Nanobody substitutions against a cyanobacterial DUF3303 protein

The surface covered by this nanobody ran from a helical face, across exposed strands, to a long loop near the end of the target chain. It mixed charged side chains with hydrophobic ones and belonged to a DUF3303 domain-containing protein from Cyanobacteriota. Every structure and outcome here was computed, with nothing measured in an experiment.

Target sequence: MERVAVALWSFYREDPEQARRLDPLLAARLSRGWGSLRIECRDLAHRAMVCGVIDLLRPPLEALQLAREIRLVVAGEEPMVFPVSVPLSSSLLTYDESIGE

Starting nanobody: QVQLVESGGGLVQPGGSLRLSCVASGFPFSSEPMAFMGWFRQAPGKEREGLSNITLTLGGYTSYSDSVKGRFTISRDNAKNTVYLQMNSLKPEDTAVYYCARLDYLGGDGWGYEYWGQGTQVTVSS

A model of the two together, with the target as the first chain:
Amino acid sequence: MERVAVALWSFYREDPEQARRLDPLLAARLSRGWGSLRIECRDLAHRAMVCGVIDLLRPPLEALQLAREIRLVVAGEEPMVFPVSVPLSSSLLTYDESIGE
Amino acid sequence: QVQLVESGGGLVQPGGSLRLSCVASGFPFSSEPMAFMGWFRQAPGKEREGLSNITLTLGGYTSYSDSVKGRFTISRDNAKNTVYLQMNSLKPEDTAVYYCARLDYLGGDGWGYEYWGQGTQVTVSS
Repeated sequence: MERVAVALWSFYREDPEQARRLDPLLAARLSRGWGSLRIECRDLAHRAMVCGVIDLLRPPLEALQLAREIRLVVAGEEPMVFPVSVPLSSSLLTYDESIGE
Repeated sequence: QVQLVESGGGLVQPGGSLRLSCVASGFPFSSEPMAFMGWFRQAPGKEREGLSNITLTLGGYTSYSDSVKGRFTISRDNAKNTVYLQMNSLKPEDTAVYYCARLDYLGGDGWGYEYWGQGTQVTVSS
């Protein structure tokens, strides 16, 4: 079991109804890297199920600082990319290729 | 064409309350699960300040700046394509033009607030 998956279910340990809503992730492959949680879904229908519960991922990822974004990936498809949260101190977050490289 | 229109501003005494609305057109909220809607403000001579945002996924995950946490509440109504900012316990330093905006994924690993409303004035004064 990936460390991030343990953290996600542990965060909801005292709320079994919410923990059960994470069940679509059991069939996905989770990995972390470069500030991102990558969720490899089996097909578009599976990705839609994970998308339906994406907000349950945000509190644990933000509180534990495990990722800044979530990527839902299906082979052959463009990823869906969700920020975990965004800084409120600036009116614009830019693609930082030119600034922070 | 994406348009955001704020309303609900006005003059209010310290300690009072206002509710701002931001009506979005040109996209249904349900079509943009990767986006956030946010509220910002700008007082004269100051930089624009982010106050709160809310995700457009069904659950609606919210975030707040420390300056407004506990006093302001963001919410949305998908049927009306509208985001709200309930502002309680208002202080003179809350006087500003308030803007709503949509955060978009811009590709790569970048995000930006690309769409902005024209703003609504809030004045907190005795």

Residues are numbered sequentially along each chain, without an antibody numbering scheme. In the starting model, the binder's CDR2 loop lay against the target helix around Asp55 and Arg58, while CDR1 and CDR3 shared the largely hydrophobic stretch from Met80 to Val86. Each trial made substitutions in the best design so far, the incumbent, and was ranked against it.

Trial 1. F36W ranked better and became the incumbent. In the binder's CDR1, Phe36 had rested against target Pro83 and Val86. Tryptophan kept those contacts and extended to Arg58 and Ser85, while binder Pro33 gained a contact with target Cys51. The larger ring plausibly helped in this setting by spanning the space between the target's helix and its loop.

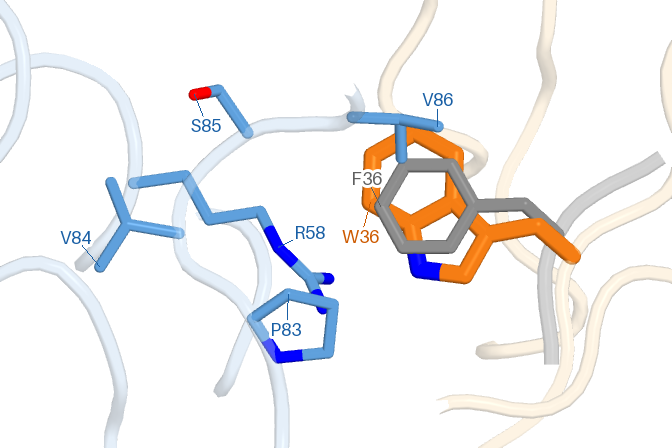
F36W beside target Arg58, Pro83, Ser85 and Val86, with the old side chain in gray, the new one in orange and target residues in blue. Here and below, any dashes link polar atoms that lie close in one sampled model; the text goes by what most predictions agree on, which may be fewer bonds.

Trial 2. G60P ranked far worse. Gly60 in CDR2 had made a backbone hydrogen bond to target Asp55, and the proline variant could not be placed on the target with confidence. Proline lacks an amide hydrogen and sharply restricts the backbone, so it may have distorted this part of the loop.

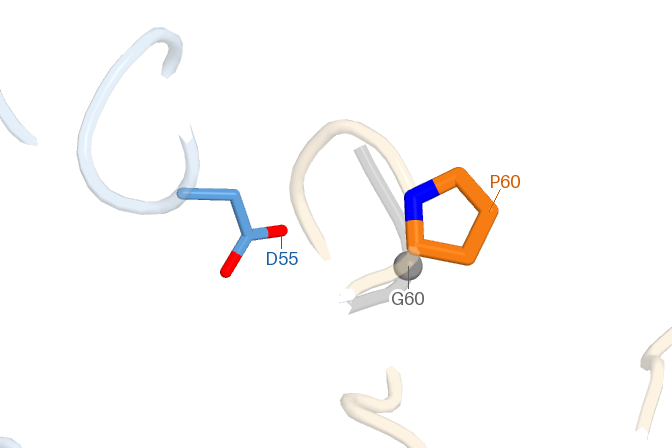
G60P near target Asp55, with the variant laid onto the earlier design's pose.

Trial 3. G60K ranked about the same, and the incumbent stayed. Lysine made no lasting target contact, and the binder shifted. Hydrogen bonds to target Asp55 disappeared from both position 60 and binder Thr55, as did the links from binder Pro33 to target Cys51 and from binder Gly50 to target Leu88. Binder Leu58 met target Phe82 instead. The bond from Gly60 thus seemed dispensable, which made rigidity the likelier problem with proline.

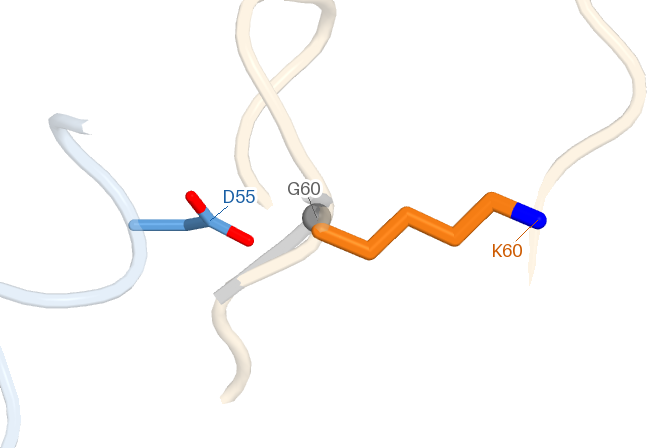
G60K shown with target Asp55.

Trial 4. With Y105L, the design ranked far worse. Tyr105 in CDR3 had hydrogen-bonded to target Glu69 and lain against that residue, Val81, Phe82 and Pro83. The leucine variant gave no reliable model of the complex. Leucine is hydrophobic but has neither a flat ring nor a hydroxyl, and this patch of nonpolar strand beside an acid probably suited a side chain with both.

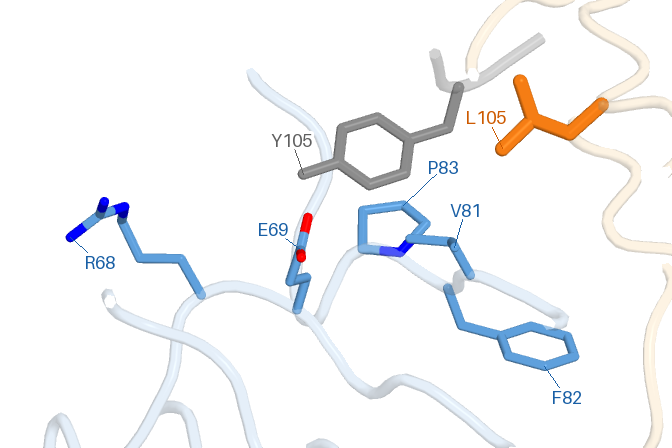
Y105L overlaid on the earlier pose, with target Glu69, Val81, Phe82 and Pro83.

Trial 5. Y61W+G108R ranked far worse, leaving the binder's position uncertain. In the incumbent, Tyr61 of CDR2 lay along target Asp55, Arg58 and Pro59 and hydrogen-bonded to Glu62, while the backbone of Gly108 in CDR3 bonded to target Glu69. Both substitutions added bulk at a polar contact, and this trial alone could not separate their effects.

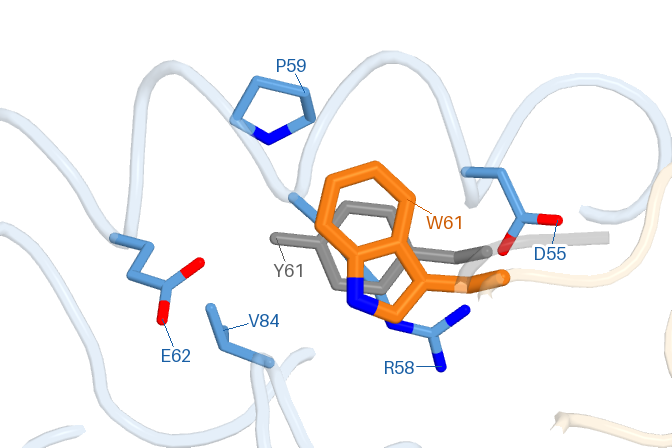
Y61W with target Asp55, Arg58, Pro59 and Glu62.

Trial 6. The CDR3 pair G107K+W111F also ranked far worse. Binder Gly107 had only grazed target Glu69 and Val81, whereas Trp111 had leaned on target Pro83 and Pro87. No dependable arrangement emerged for the variant. Aromatic rings sit well against prolines, so a smaller ring may have cost useful packing, but lysine could equally have crowded the loop.

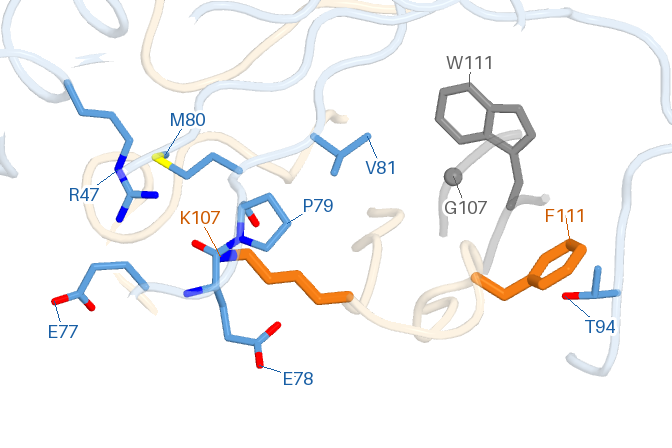
G107K+W111F laid onto the earlier pose, with target residues including Glu77, Glu78, Val81 and Thr94.

Trial 7. W36Q ranked worse. Where the binder's tryptophan had pressed against target Arg58, Pro83, Ser85 and Val86, glutamine only brushed Arg58, Pro83 and Val86. Binder Pro33 also lost its contact with target Cys51. A flexible polar amide was probably a poor match for the proline and valine, giving up the ring's packing with nothing in return.

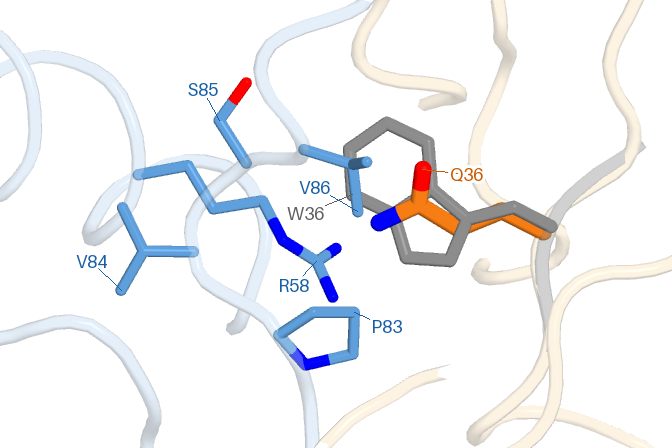
W36Q beside target Arg58, Pro83, Ser85 and Val86.

Trial 8. Y61L+G107D ranked far worse and yielded no trustworthy complex. Leucine could not reproduce the hydrogen bond from binder Tyr61 to target Glu62. Aspartate, meanwhile, put a negative charge where binder Gly107 had skimmed target Glu69 and Val81. The lost tyrosine, repulsion from Glu69 or the loss of a flexible glycine could each have contributed.

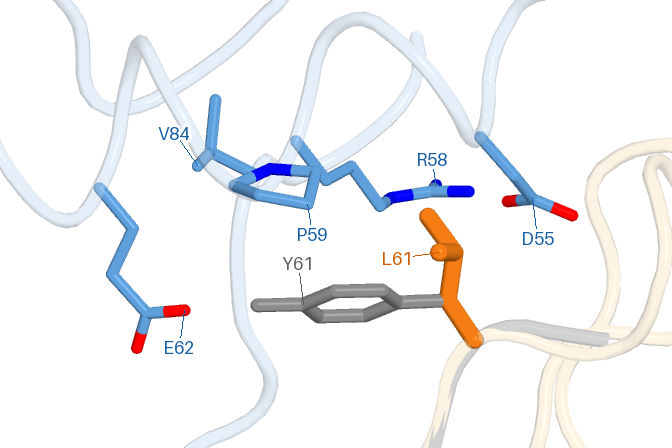
Y61L superimposed on the earlier pose, with target Asp55, Arg58, Pro59 and Glu62.

Trial 9. Together, W36M+G59A ranked worse than the incumbent. Methionine in CDR1 made only glancing contact with target Val86 and Pro87, in place of tryptophan's broad coverage. In CDR2, Ala59 rested against target Asp55 but lacked the backbone hydrogen bond that glycine had made to it. Each site gave something up, so neither could be blamed alone.

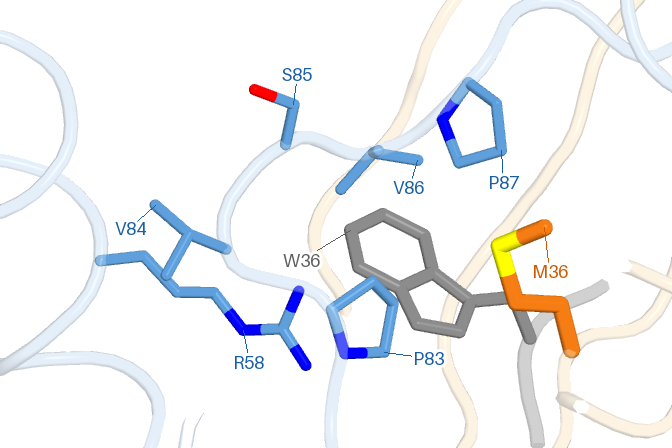
W36M with target Arg58, Pro83, Val86 and Pro87.

Trial 10. E114N ranked worse. Neither glutamate nor asparagine at this CDR3 position held a steady contact with the target, although elsewhere binder Pro33 came away from target Cys51. The local contacts did not explain the result.

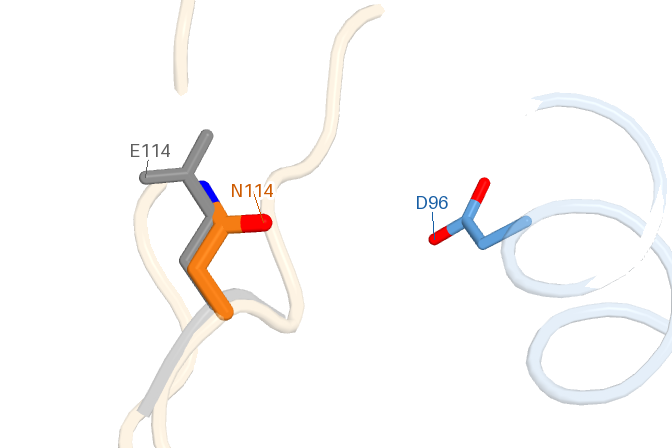
E114N shown with target Asp96.

Trial 11. The variant carrying Y61F+Y113A ranked worse. Binder Phe61 still lay along target Asp55, Arg58 and Pro59 and made a backbone hydrogen bond to Asp55, but without a hydroxyl it lost the bond to Glu62. In CDR3, Tyr113 had lightly touched target Pro87 and Leu92, whereas Ala113 bonded backbone to backbone with target Tyr95. The new bonds apparently did not make up for the missing hydroxyl, the missing ring, or both.

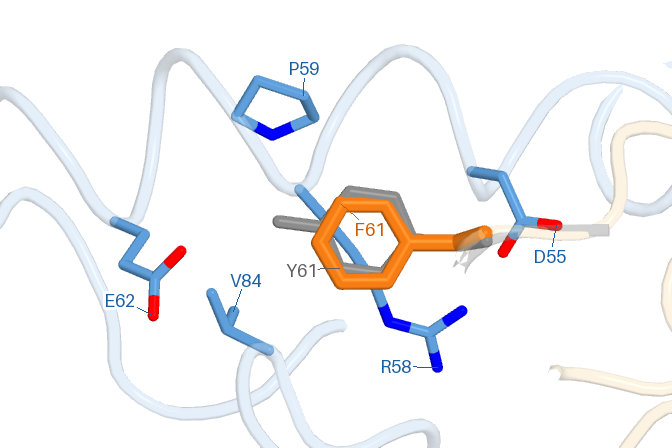
Y61F beside target Asp55, Arg58, Pro59 and Glu62.

Trial 12. On its own, G108R ranked far worse. The backbone of binder Gly108 had hydrogen-bonded to target Glu69, and with arginine there the binder found no convincing placement, despite the opposite charges. Glycine's small size or backbone freedom probably allowed that close approach. This substitution was enough to account for trial 5, leaving the effect of Y61W unknown.

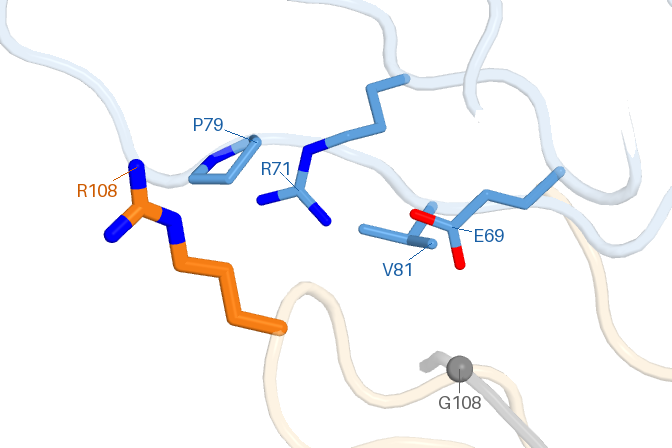
G108R laid onto the earlier pose, with target Glu69, Arg71, Pro79 and Val81.

Trial 13. P33I ranked far worse. Pro33 in CDR1 had nestled against target Cys51 and Met80, and the isoleucine variant could not be docked confidently. Since isoleucine is also nonpolar, the likely loss was proline's compact shape or the restraint it placed on the loop.

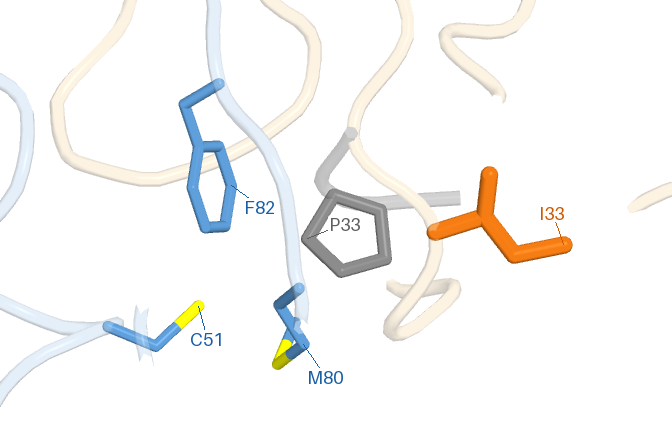
P33I overlaid on the earlier pose, with target Cys51, Met80 and Phe82.

Trial 14. P28T+G59D ranked better, and both substitutions were carried forward. Position 28 in CDR1 had no stable target contact before or after. In CDR2, where Gly59 had offered a backbone hydrogen bond to target Asp55, Asp59 formed a salt bridge with target Arg21 while sitting against the like-charged Asp55. Binder Thr57 and Tyr61 added contacts with Asp55, and binder Leu58 reached target Gly52. The salt bridge and closer fit may have outweighed the repulsion, though neither substitution was tested alone.

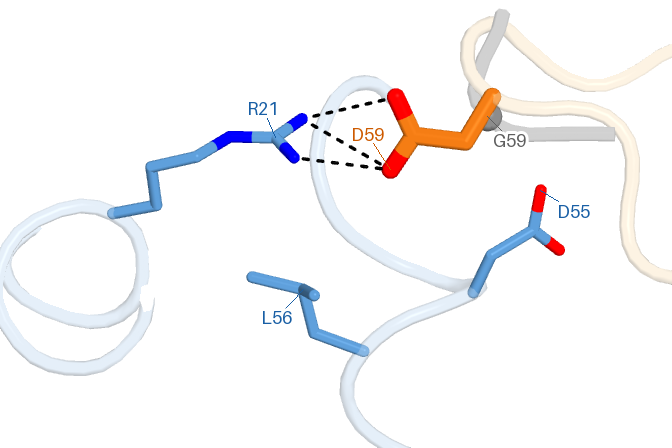
G59D with target Arg21, Asp55 and Leu56.

Trial 15. W36A+T57S ranked better and took over as the incumbent. Binder Trp36 had covered target Pro83, Ser85 and Val86, of which alanine kept only Val86. In CDR2, Ser57 gave up threonine's packing against target Ile54 and Asp55, kept the hydrogen bond to Asp55 and added one to Arg58. Binder Thr55 also bonded to Arg58, and binder Asn53 to the backbone of target Pro87, while binder Tyr61 left Asp55. The smaller side chains may have made room for this polar network.

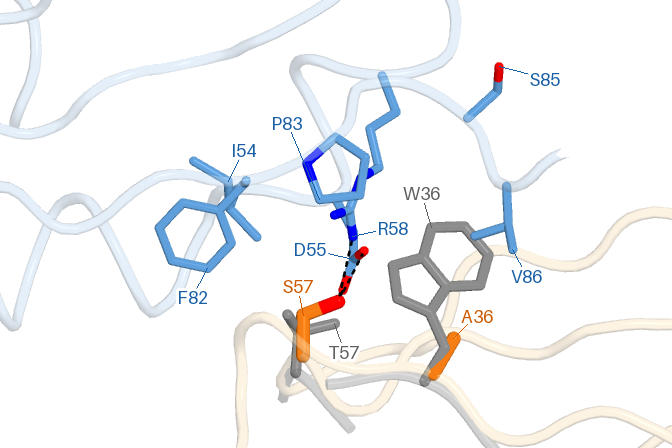
W36A+T57S among target Ile54, Asp55, Arg58, Pro83 and Val86.

Trial 16. Restoring tryptophan with A36W ranked worse, so alanine stayed. The ring again reached target Arg58, Pro83, Ser85 and Val86, but the hydrogen bonds from binder Asn53 to target Pro87 and from binder Thr55 to target Arg58 disappeared. Binder Tyr61 also moved its packing from target Glu62 to Asp55. This isolated a benefit of alanine in a design containing Ser57 and Asp59. Tryptophan had outranked phenylalanine and glutamine earlier, but here its packing seemed to be worth less than the bonds it displaced.

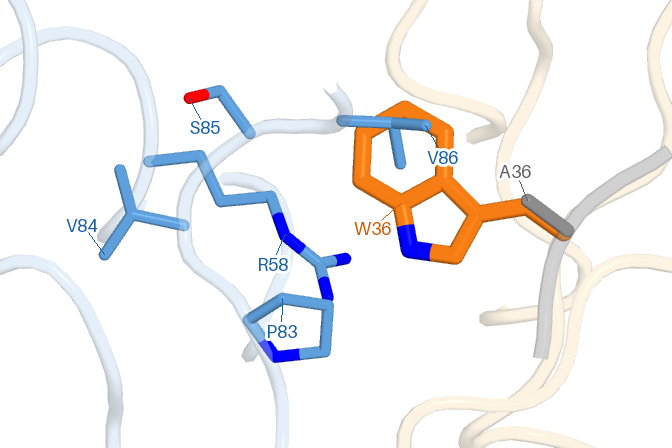
A36W beside target Arg58, Pro83, Ser85 and Val86.

The best design overall came from trial 15 and differed from the start by P28T+F36A+T57S+G59D. It ranked far better than the starting nanobody, and its interface was predicted with confidence.

Final nanobody: QVQLVESGGGLVQPGGSLRLSCVASGFTFSSEPMAAMGWFRQAPGKEREGLSNITLSLDGYTSYSDSVKGRFTISRDNAKNTVYLQMNSLKPEDTAVYYCARLDYLGGDGWGYEYWGQGTQVTVSS

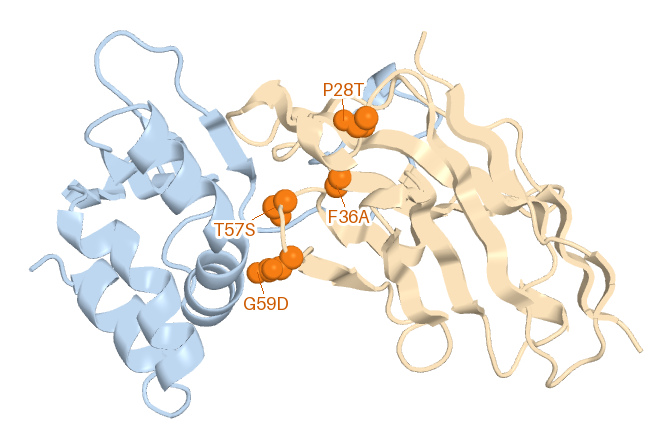
The whole final complex, with the target in pale blue, the binder in pale orange and the side chains that differ from the start as orange spheres.

Against the target's helical face, the predictions favored a polar CDR2. The small hydroxyl side chains of binder Thr55 and Ser57 bonded to target Asp55 and Arg58, an acid at binder position 59 met target Arg21, and binder Tyr61 reached target Glu62. Every variant lacking that tyrosine ranked worse or far worse, although each also carried another substitution.

Along the strands and loop, they favored nonpolar and aromatic side chains: binder Pro33 at target Cys51, Met34 and Tyr105 over target Val81 and Phe82, and Trp111 against target Pro83 and Pro87. Target Glu69 accepted hydrogen bonds from binder Tyr105 and the Gly108 backbone, next to a salt bridge from binder Asp109 to target Arg68. Binder position 36 suited a nonpolar residue facing target Val86, with alanine preferred to tryptophan alongside the final CDR2.

The changes to avoid, by these predictions, were proline at binder position 60, arginine at 108, leucine at 105 and isoleucine at 33, with smaller penalties for glutamine at 36 and asparagine at 114. A side chain that covered more of the target did not always rank better, so each was best judged together with the contacts its neighbors gained or lost.